# A nanobody against a protein adenylyltransferase, change by change

The surface this nanobody covers on its target, a protein adenylyltransferase, centers on a helix bearing phenylalanines, a methionine and aspartates. A loop leads into that helix, and beside it lie a strand and a short helical stretch with polar side chains.

Target sequence: MYVIETLRRHGKEIRERFSVRRMGVFGSYARGDQREGSDVDILVEFDKPTFDNFMDLSIYLKDLLGKEVDLVTPNSLSPYIRPMVEKEVVWCG

Starting nanobody (VHH): QVQLVESGGGLVQAGGSLRLSCAASGRTFSKAYMAWFRRAPGKEREFVAAISWDGGTTYYTDSVKGRFTISRDHAKNTVSLQMNSLRPEDTAVYYCAAFEEDPEDYGLYISWGQGTRVTVSA

Co-folded model of the target and the binder:
Amino acid sequence: MYVIETLRRHGKEIRERFSVRRMGVFGSYARGDQREGSDVDILVEFDKPTFDNFMDLSIYLKDLLGKEVDLVTPNSLSPYIRPMVEKEVVWCG
Amino acid sequence: QVQLVESGGGLVQAGGSLRLSCAASGRTFSKAYMAWFRRAPGKEREFVAAISWDGGTTYYTDSVKGRFTISRDHAKNTVSLQMNSLRPEDTAVYYCAAFEEDPEDYGLYISWGQGTRVTVSA
């Protein structure tokens, strides 16, 4: 299953249901060096940055992808890794 | 930025109880949603429990309902997880998390503690 393609295909639903401004993949799935069982690292910006939207999106993405998801907001990235994540992220919508 | 420090982990026999505590420092605790997550050996981090900043709403994953109780103390800037009727499958590192909503800059700040280990022996 192509993670990025799947996320793009569901982009309207994701934006409308969870108030997502944009969302992208980083880490191994963005680089293409994922191993079987690797978590999908997803960076999300919300229009409505609430606990409920974060948790509901996390559950939705795990179901949609059939994979474990590490969902991260830009505000939660450490200063050490933020530049690398911003450089490698592949935006899905 | 809020800093979170967990405590109260340890070794306990099945059927026993433990109380985890999470001390928050830095930003004010009053606007945070507080949660506990856990990671069992070889597994992904999973949600355990959460409490709204006003203490009026709690959430629990199904496997802990009726056994675990999340609570918080605004005066002490702490959140606690009372874990009763512990089972071997509750063995994990438990992490405290704080979710700080900032609608003015469309930010959600998520802070994680370092974790406290809980081992439940048969």

Residues are numbered sequentially along each chain, not by an antibody scheme. The structures are computed rather than measured, as is every verdict on whether a change strengthens, weakens or preserves binding.

At the start, the binder's Y33, A50, Y59 and F99 gather around target F51, while framework residues F37 and F47 cover target M55. CDR3 reaches across target P49, T50 and F54 to T73, N75 and S76. Each step changes the template, meaning the best nanobody so far, and is compared with it.

## CDR3 between target P49 and S76

Step 1 makes three changes in CDR3: Y106->P, Y109->L and I110->N. Predicted affinity falls sharply. In the template, Y106 rests against target R21 and D47, Y109 against target N75, and I110 against target F54, with its backbone hydrogen-bonded to target S76. The variant cannot be placed reliably, so its contacts are unknown. Proline may distort the loop, and asparagine is a poor partner for a phenyl ring, but neither change is tested alone.

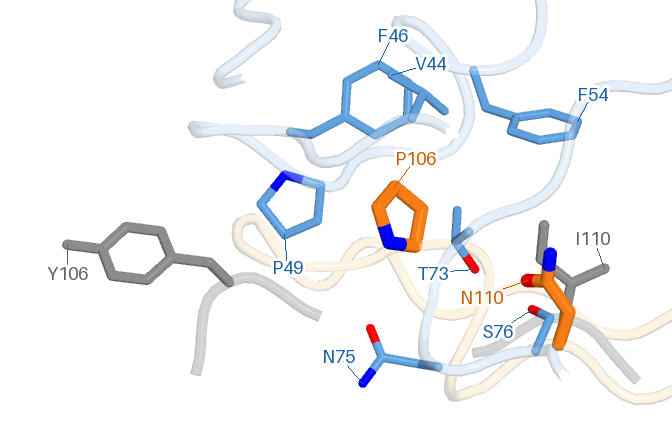
Y106->P and I110->N laid onto the template's pose near target F46, F54 and S76, with old side chains gray, new ones orange and target residues blue. Only one of the repeated predictions is pictured each time, with dashes for its possible hydrogen bonds; the text follows the consensus of the predictions, so the two can differ.

Step 2 tries P103->E and Y109->P, also in CDR3, and scores far below the template. P103 only grazes target P49, while Y109 lies against target N75. No dependable binding arrangement emerges for the variant. Because proline restricts the backbone, removing one and adding another could reshape the loop. The starting design remains the template.

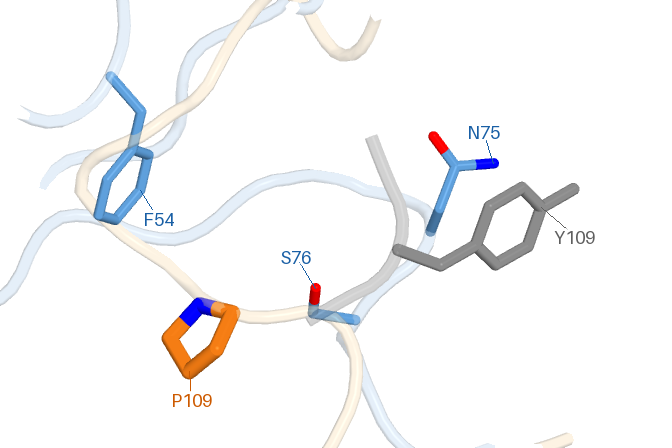
Y109->P laid onto the template's pose, beside target F54, N75 and S76.

Step 3 combines T57->S in CDR2 with D105->S and L108->I in CDR3, and is expected to enhance affinity. Position 57 has no lasting target contact before or after. D105 has none either, but S105 touches target N75 and hydrogen-bonds to it. I108 keeps leucine's contacts with target P49 and F54 and the backbone bond to T73, while giving up packing against T73 and the backbone bond to N75. Binder Y109 also eases away from N75. The small hydroxyl at 105 may suit that amide, though the credit cannot be divided. All three changes enter the template.

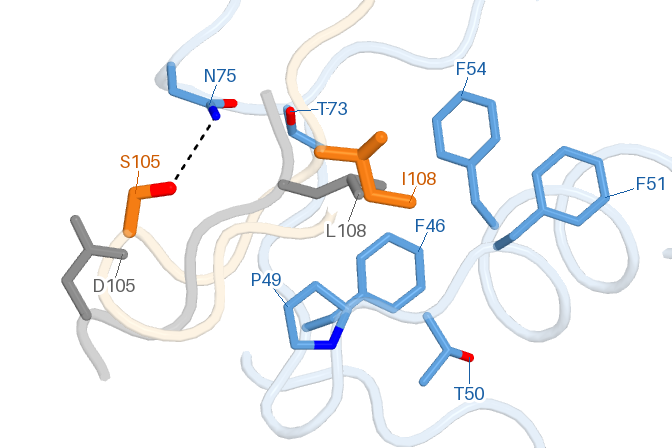
L108->I and D105->S with target P49, F54, T73 and N75.

With E101->D and Y109->V in CDR3, step 4 underperforms badly in silico and is set aside. E101 lies along target T50 and hydrogen-bonds to the backbone of target F51, whereas Y109 now only brushes target N75. Aspartate keeps the charge but is one carbon shorter, so it might not reach that backbone. This is conjecture, since the variant's placement is uncertain and valine could also disturb the loop.

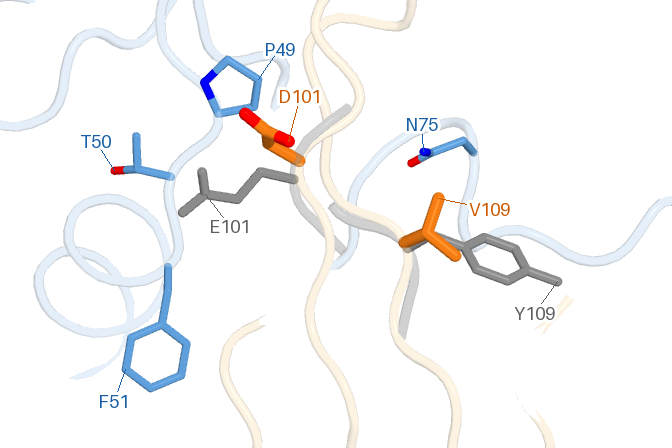
E101->D and Y109->V near target T50, F51 and N75.

## CDR1 and CDR2 around target F51

Step 5 pairs Y33->G in CDR1 with T58->I in CDR2, and predicted affinity rises. The tyrosine ring sits against target F51, which glycine hardly reaches, and neither residue at 58 has a steady target contact. Elsewhere, binder S52 now meets target F51, S57 hydrogen-bonds to target D52, and Y59 reaches target M55. Binder E44 loses its contact with target E68, and I110 its contact with target F54. Removing the bulky ring may let CDR2 settle onto the helix, although a contribution from I58 cannot be excluded. Both changes carry forward.

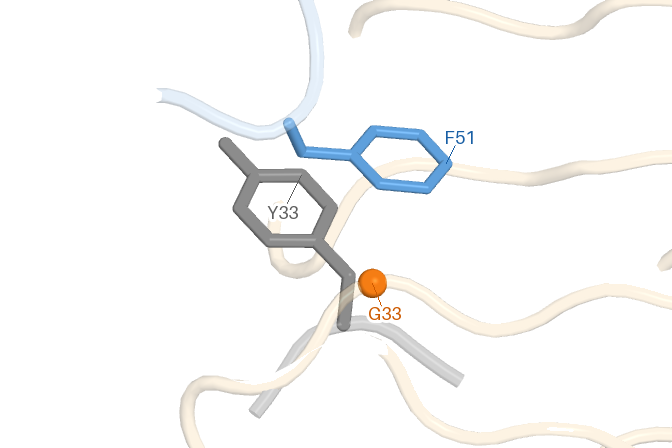
Y33->G beside target F51.

Step 6 makes G33->E alone, which is inferior by the score. Glutamate restores contact with target F51, but it brings a charged group toward a nonpolar ring. The likely cost is shedding water with no compensating partner, or simple crowding. G33 stays.

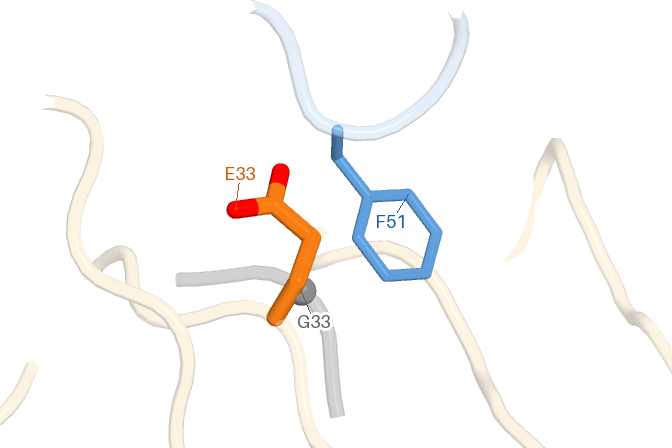
G33->E next to target F51.

In step 7, I51->M in CDR2 leaves predicted affinity about the same. Both hydrophobic side chains only skim target F51, so the swap offers the interface little that is new. The template keeps I51.

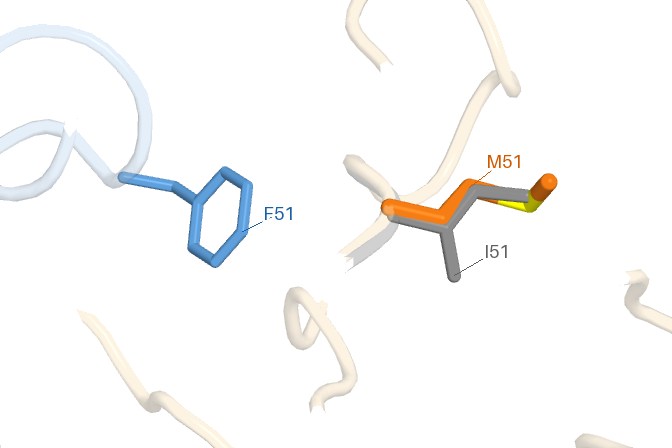
The binder's I51->M, shown with target F51.

## CDR3 at the target helix and N75

Step 8 introduces F99->M and Y109->D in CDR3 and outperforms the template in silico. M99 retains the contacts with target F51 and F54 and adds target M55, plausibly because a flexible chain follows this hydrophobic patch more closely than a rigid ring. D109 hydrogen-bonds to target N75, which tyrosine scarcely touched. Binder Y59 gains contact with target D56, while S105 stops packing against N75. Either change could account for the improvement, and both are kept.

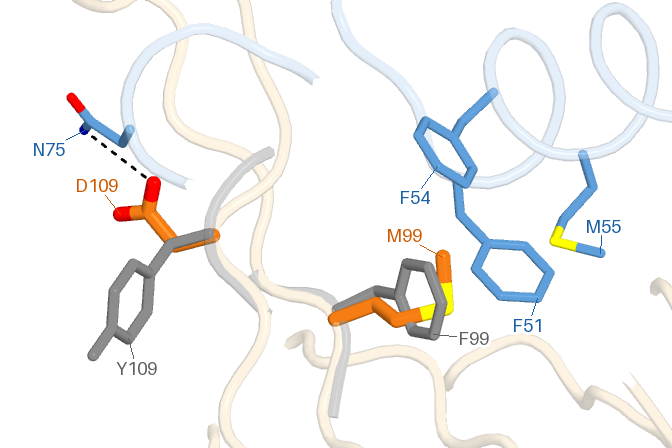
F99->M and Y109->D with target F51, F54, M55 and N75.

Step 9, the single CDR3 change D102->S, scores above the template and is adopted. D102 hydrogen-bonds to target N75, whereas serine makes only glancing contact with target P49 and N75. Meanwhile, binder D109 settles more closely against N75. One reading is that two aspartates near the same amide repel each other, and removing one frees the other to fit. Giving up a hydrogen bond can evidently be worthwhile.

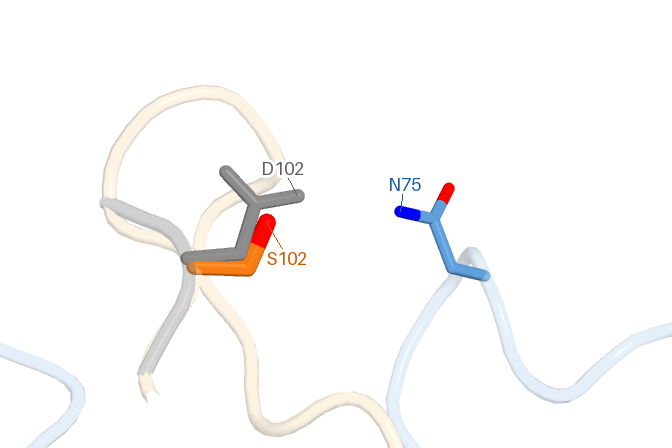
D102->S near target N75.

Step 10 changes G107->Y in CDR3 and is expected to reduce affinity greatly. Glycine lightly brushes target P49 and T73, while tyrosine presses against target E45, T73, P74 and N75. In exchange, binder S105 loses its hydrogen bond to N75 and D109 its packing there. The ring probably displaces its neighbors, or the loop may need a backbone shape that glycine adopts most easily. The extra contact does not compensate, and G107 remains.

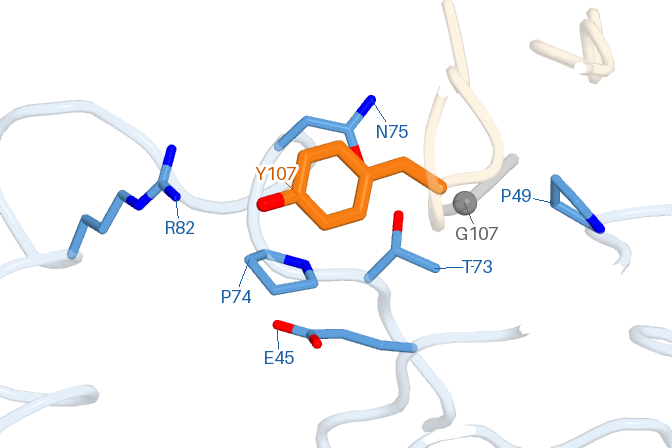
G107->Y among target E45, T73, P74 and N75.

## The rims of the hydrophobic patch

Step 11 brings together G33->D in CDR1 with I51->T and S52->T in CDR2. The result is far inferior by the score and is dropped. D33 contacts target F51 more than glycine does, T51 stays marginal, and T52 touches that ring as serine did. However, binder A50 loses target M55, Y59 loses its packing against target D56, and E101 loses its bond to the target F51 backbone. Charge beside the ring echoes step 6, but the threonines may share the blame.

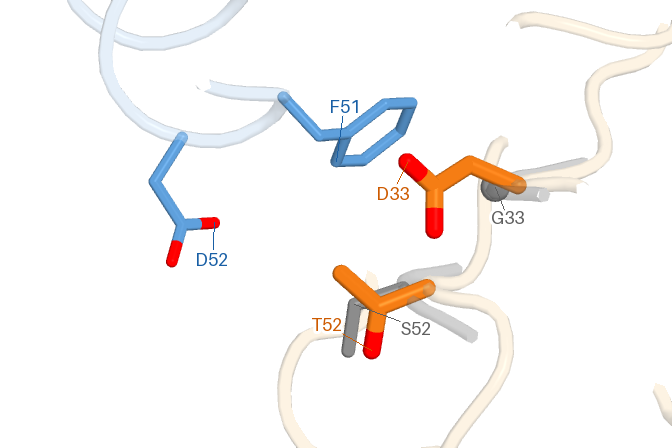
S52->T and G33->D beside target F51 and D52.

For step 12, the changes are S105->T and D109->A in CDR3, and predicted affinity falls. Threonine preserves the hydrogen bond to target N75 and adds packing against it. Alanine has no polar side-chain group to replace aspartate's bond and hardly reaches N75. That loss is the more obvious explanation, though it is not isolated. Neither change is kept.

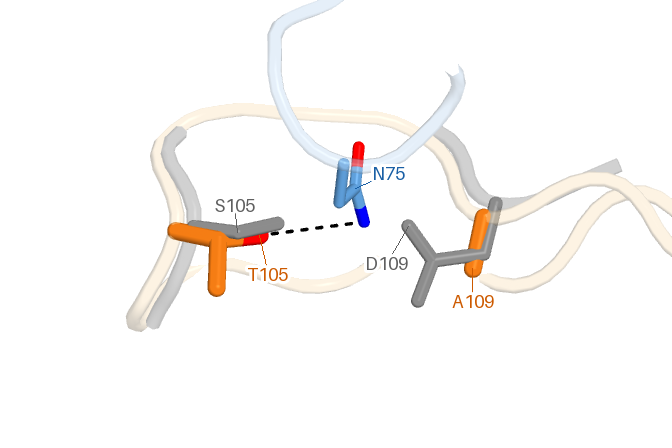
S105->T and D109->A around target N75.

Step 13 applies S105->H, G107->Y and I108->F to CDR3 and scores far below the template, which stands. There, S105 bonds to target N75, G107 skims the surface, and I108 nestles against target P49, T50 and F54. The variant yields no trustworthy pose for comparison. Three rings may overcrowd this stretch, and step 10 already shows a large penalty for Y107 alone.

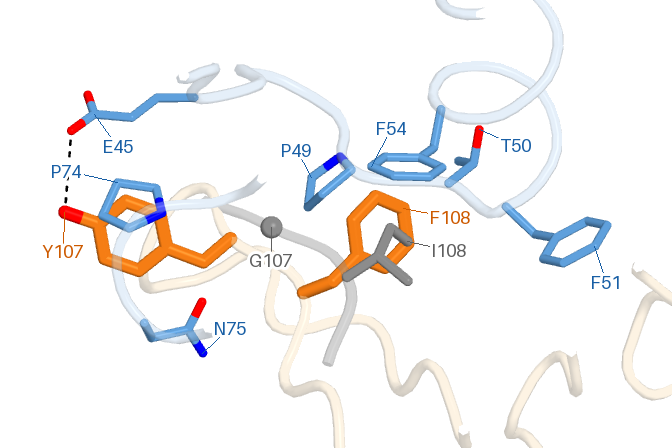
I108->F and G107->Y near target P49, F54, P74 and N75.

In step 14, S102->D and D109->Y restore two starting CDR3 residues, and the variant underperforms in silico. D102 regains its hydrogen bond to target N75, while Y109 loses the bond and close fit that aspartate had there. Binder S105 adds packing against N75 and I108 a backbone bond to target S76, but these do not make up the difference. Together with step 9, this suggests that 109 is the better home for the aspartate. The template is unchanged.

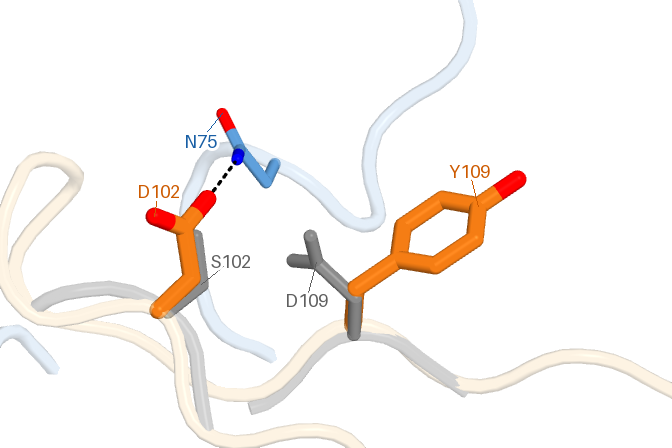
S102->D and D109->Y with target N75.

Step 15 tests S105->Y and I108->L in CDR3, a pair that is expected to reduce affinity and is not retained. Tyrosine leans on target N75 without serine's hydrogen bond. Leucine holds on to target F54 and the backbone bond to target T73, but loses P49 and T50. Binder E101 also loses its bond to the target F51 backbone, and D109 its packing against N75. Bulk at 105 or different branching at 108 could be shifting the loop.

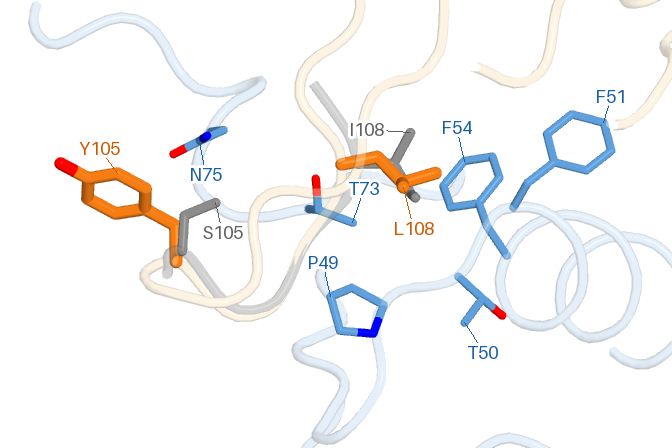
I108->L and S105->Y with target P49, T50, F54 and N75.

## CDR2 and CDR3 across the site

Step 16 makes S52->E and S57->R in CDR2, plus G107->R in CDR3. Predicted affinity falls steeply. R57 replaces a hydrogen bond to target D52 with salt bridges to target D52 and D56, but E52, still touching target F51, puts its own negative charge near D52. R107 spreads over target T73, P74 and N75 and bonds to N75, while binder S105 loses its bond there. Binder I110 regains target F54, but E101 loses its bond to the target backbone. Repulsion and crowding may outweigh the salt bridges, whose separate value is unknown. None of the changes carries forward.

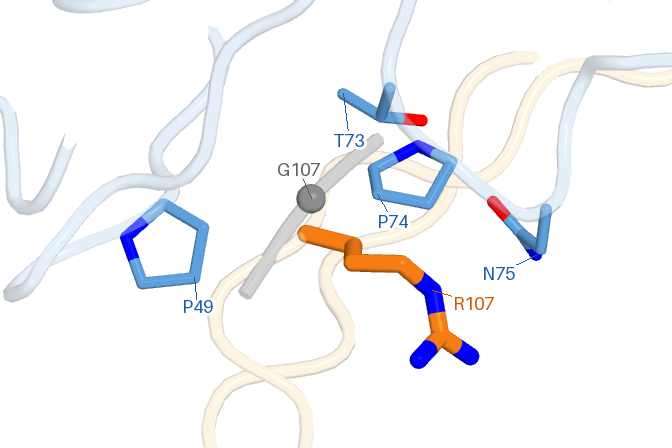
G107->R near target P49, T73, P74 and N75.

Step 17, with I58->T in CDR2 and S102->D in CDR3, is inferior by the score. Position 58 has no persistent target contact in either form, so contacts cannot explain any effect it has. D102 again hydrogen-bonds to target N75, which serine only grazes, and again that bond accompanies the poorer result. This agrees with step 9, and the template keeps I58 and S102.

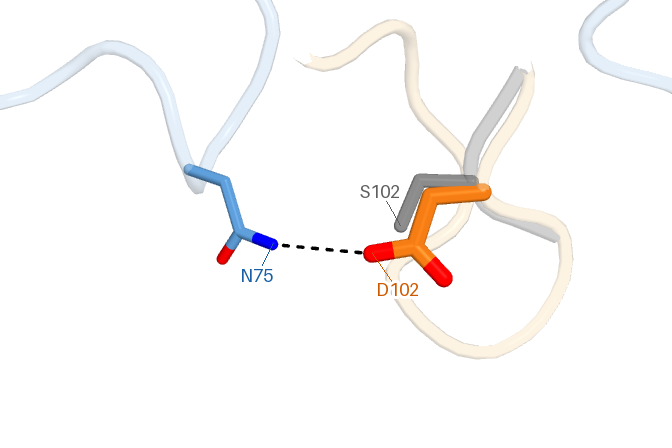
S102->D beside target N75.

Step 18 changes I108->V in CDR3 and scores about level with the template. Valine loses contact with target T50 but retains target P49 and F54, along with the backbone bond to target T73. Both side chains branch close to the backbone, and isoleucine's extra carbon appears to matter little. I108 stays.

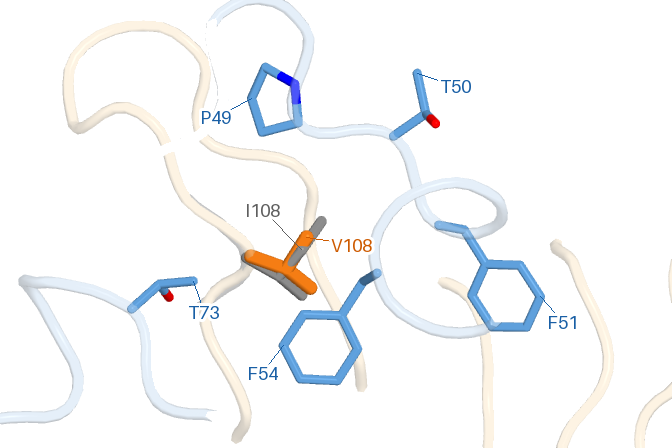
I108->V with target P49, T50, F54 and T73.

## The whole interface

The best design overall is the template from step 9, which scores far above the starting nanobody. It carries Y33->G, T57->S, T58->I, F99->M, D102->S, D105->S, L108->I and Y109->D, and its interface is predicted with confidence.

Final sequence: QVQLVESGGGLVQAGGSLRLSCAASGRTFSKAGMAWFRRAPGKEREFVAAISWDGGSIYYTDSVKGRFTISRDHAKNTVSLQMNSLRPEDTAVYYCAAMEESPESYGIDISWGQGTRVTVSA

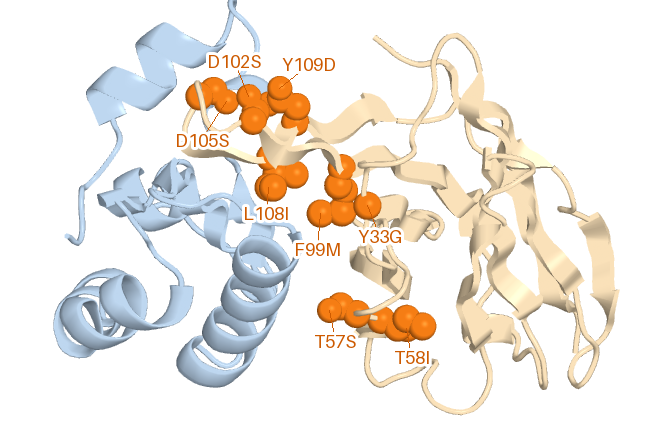
The final complex, with the target pale blue, the binder pale orange and side chains that differ from the start as orange spheres.

The predictions favor hydrophobic cover for target F51, F54 and M55, supplied by binder F47, A50, Y59 and M99, with isoleucine or valine at 108 spanning target P49 and F54. Around that core, they favor well-placed hydrogen bonds: binder S57 to target D52, Y59 to target D52 and D56, E101 to the target F51 backbone, and the short polar S105 and D109 to target N75. Binder Y106 lies against target R21, E45 and F46 and pairs with the F46 backbone. Many of these residues arrive together or are never varied alone, so their individual worth is inferred.

The clearest preferences are for small binder residues: glycine at 33 and 107, and serine at 102. The predictions disfavor an acid at 33 beside target F51, a second aspartate at 102, and bulk at 107. Less directly, they also argue against rearranging prolines in CDR3. On this surface, added contacts tend to score poorly when they cost the hydrogen bonds made by binder E101, S105 or D109.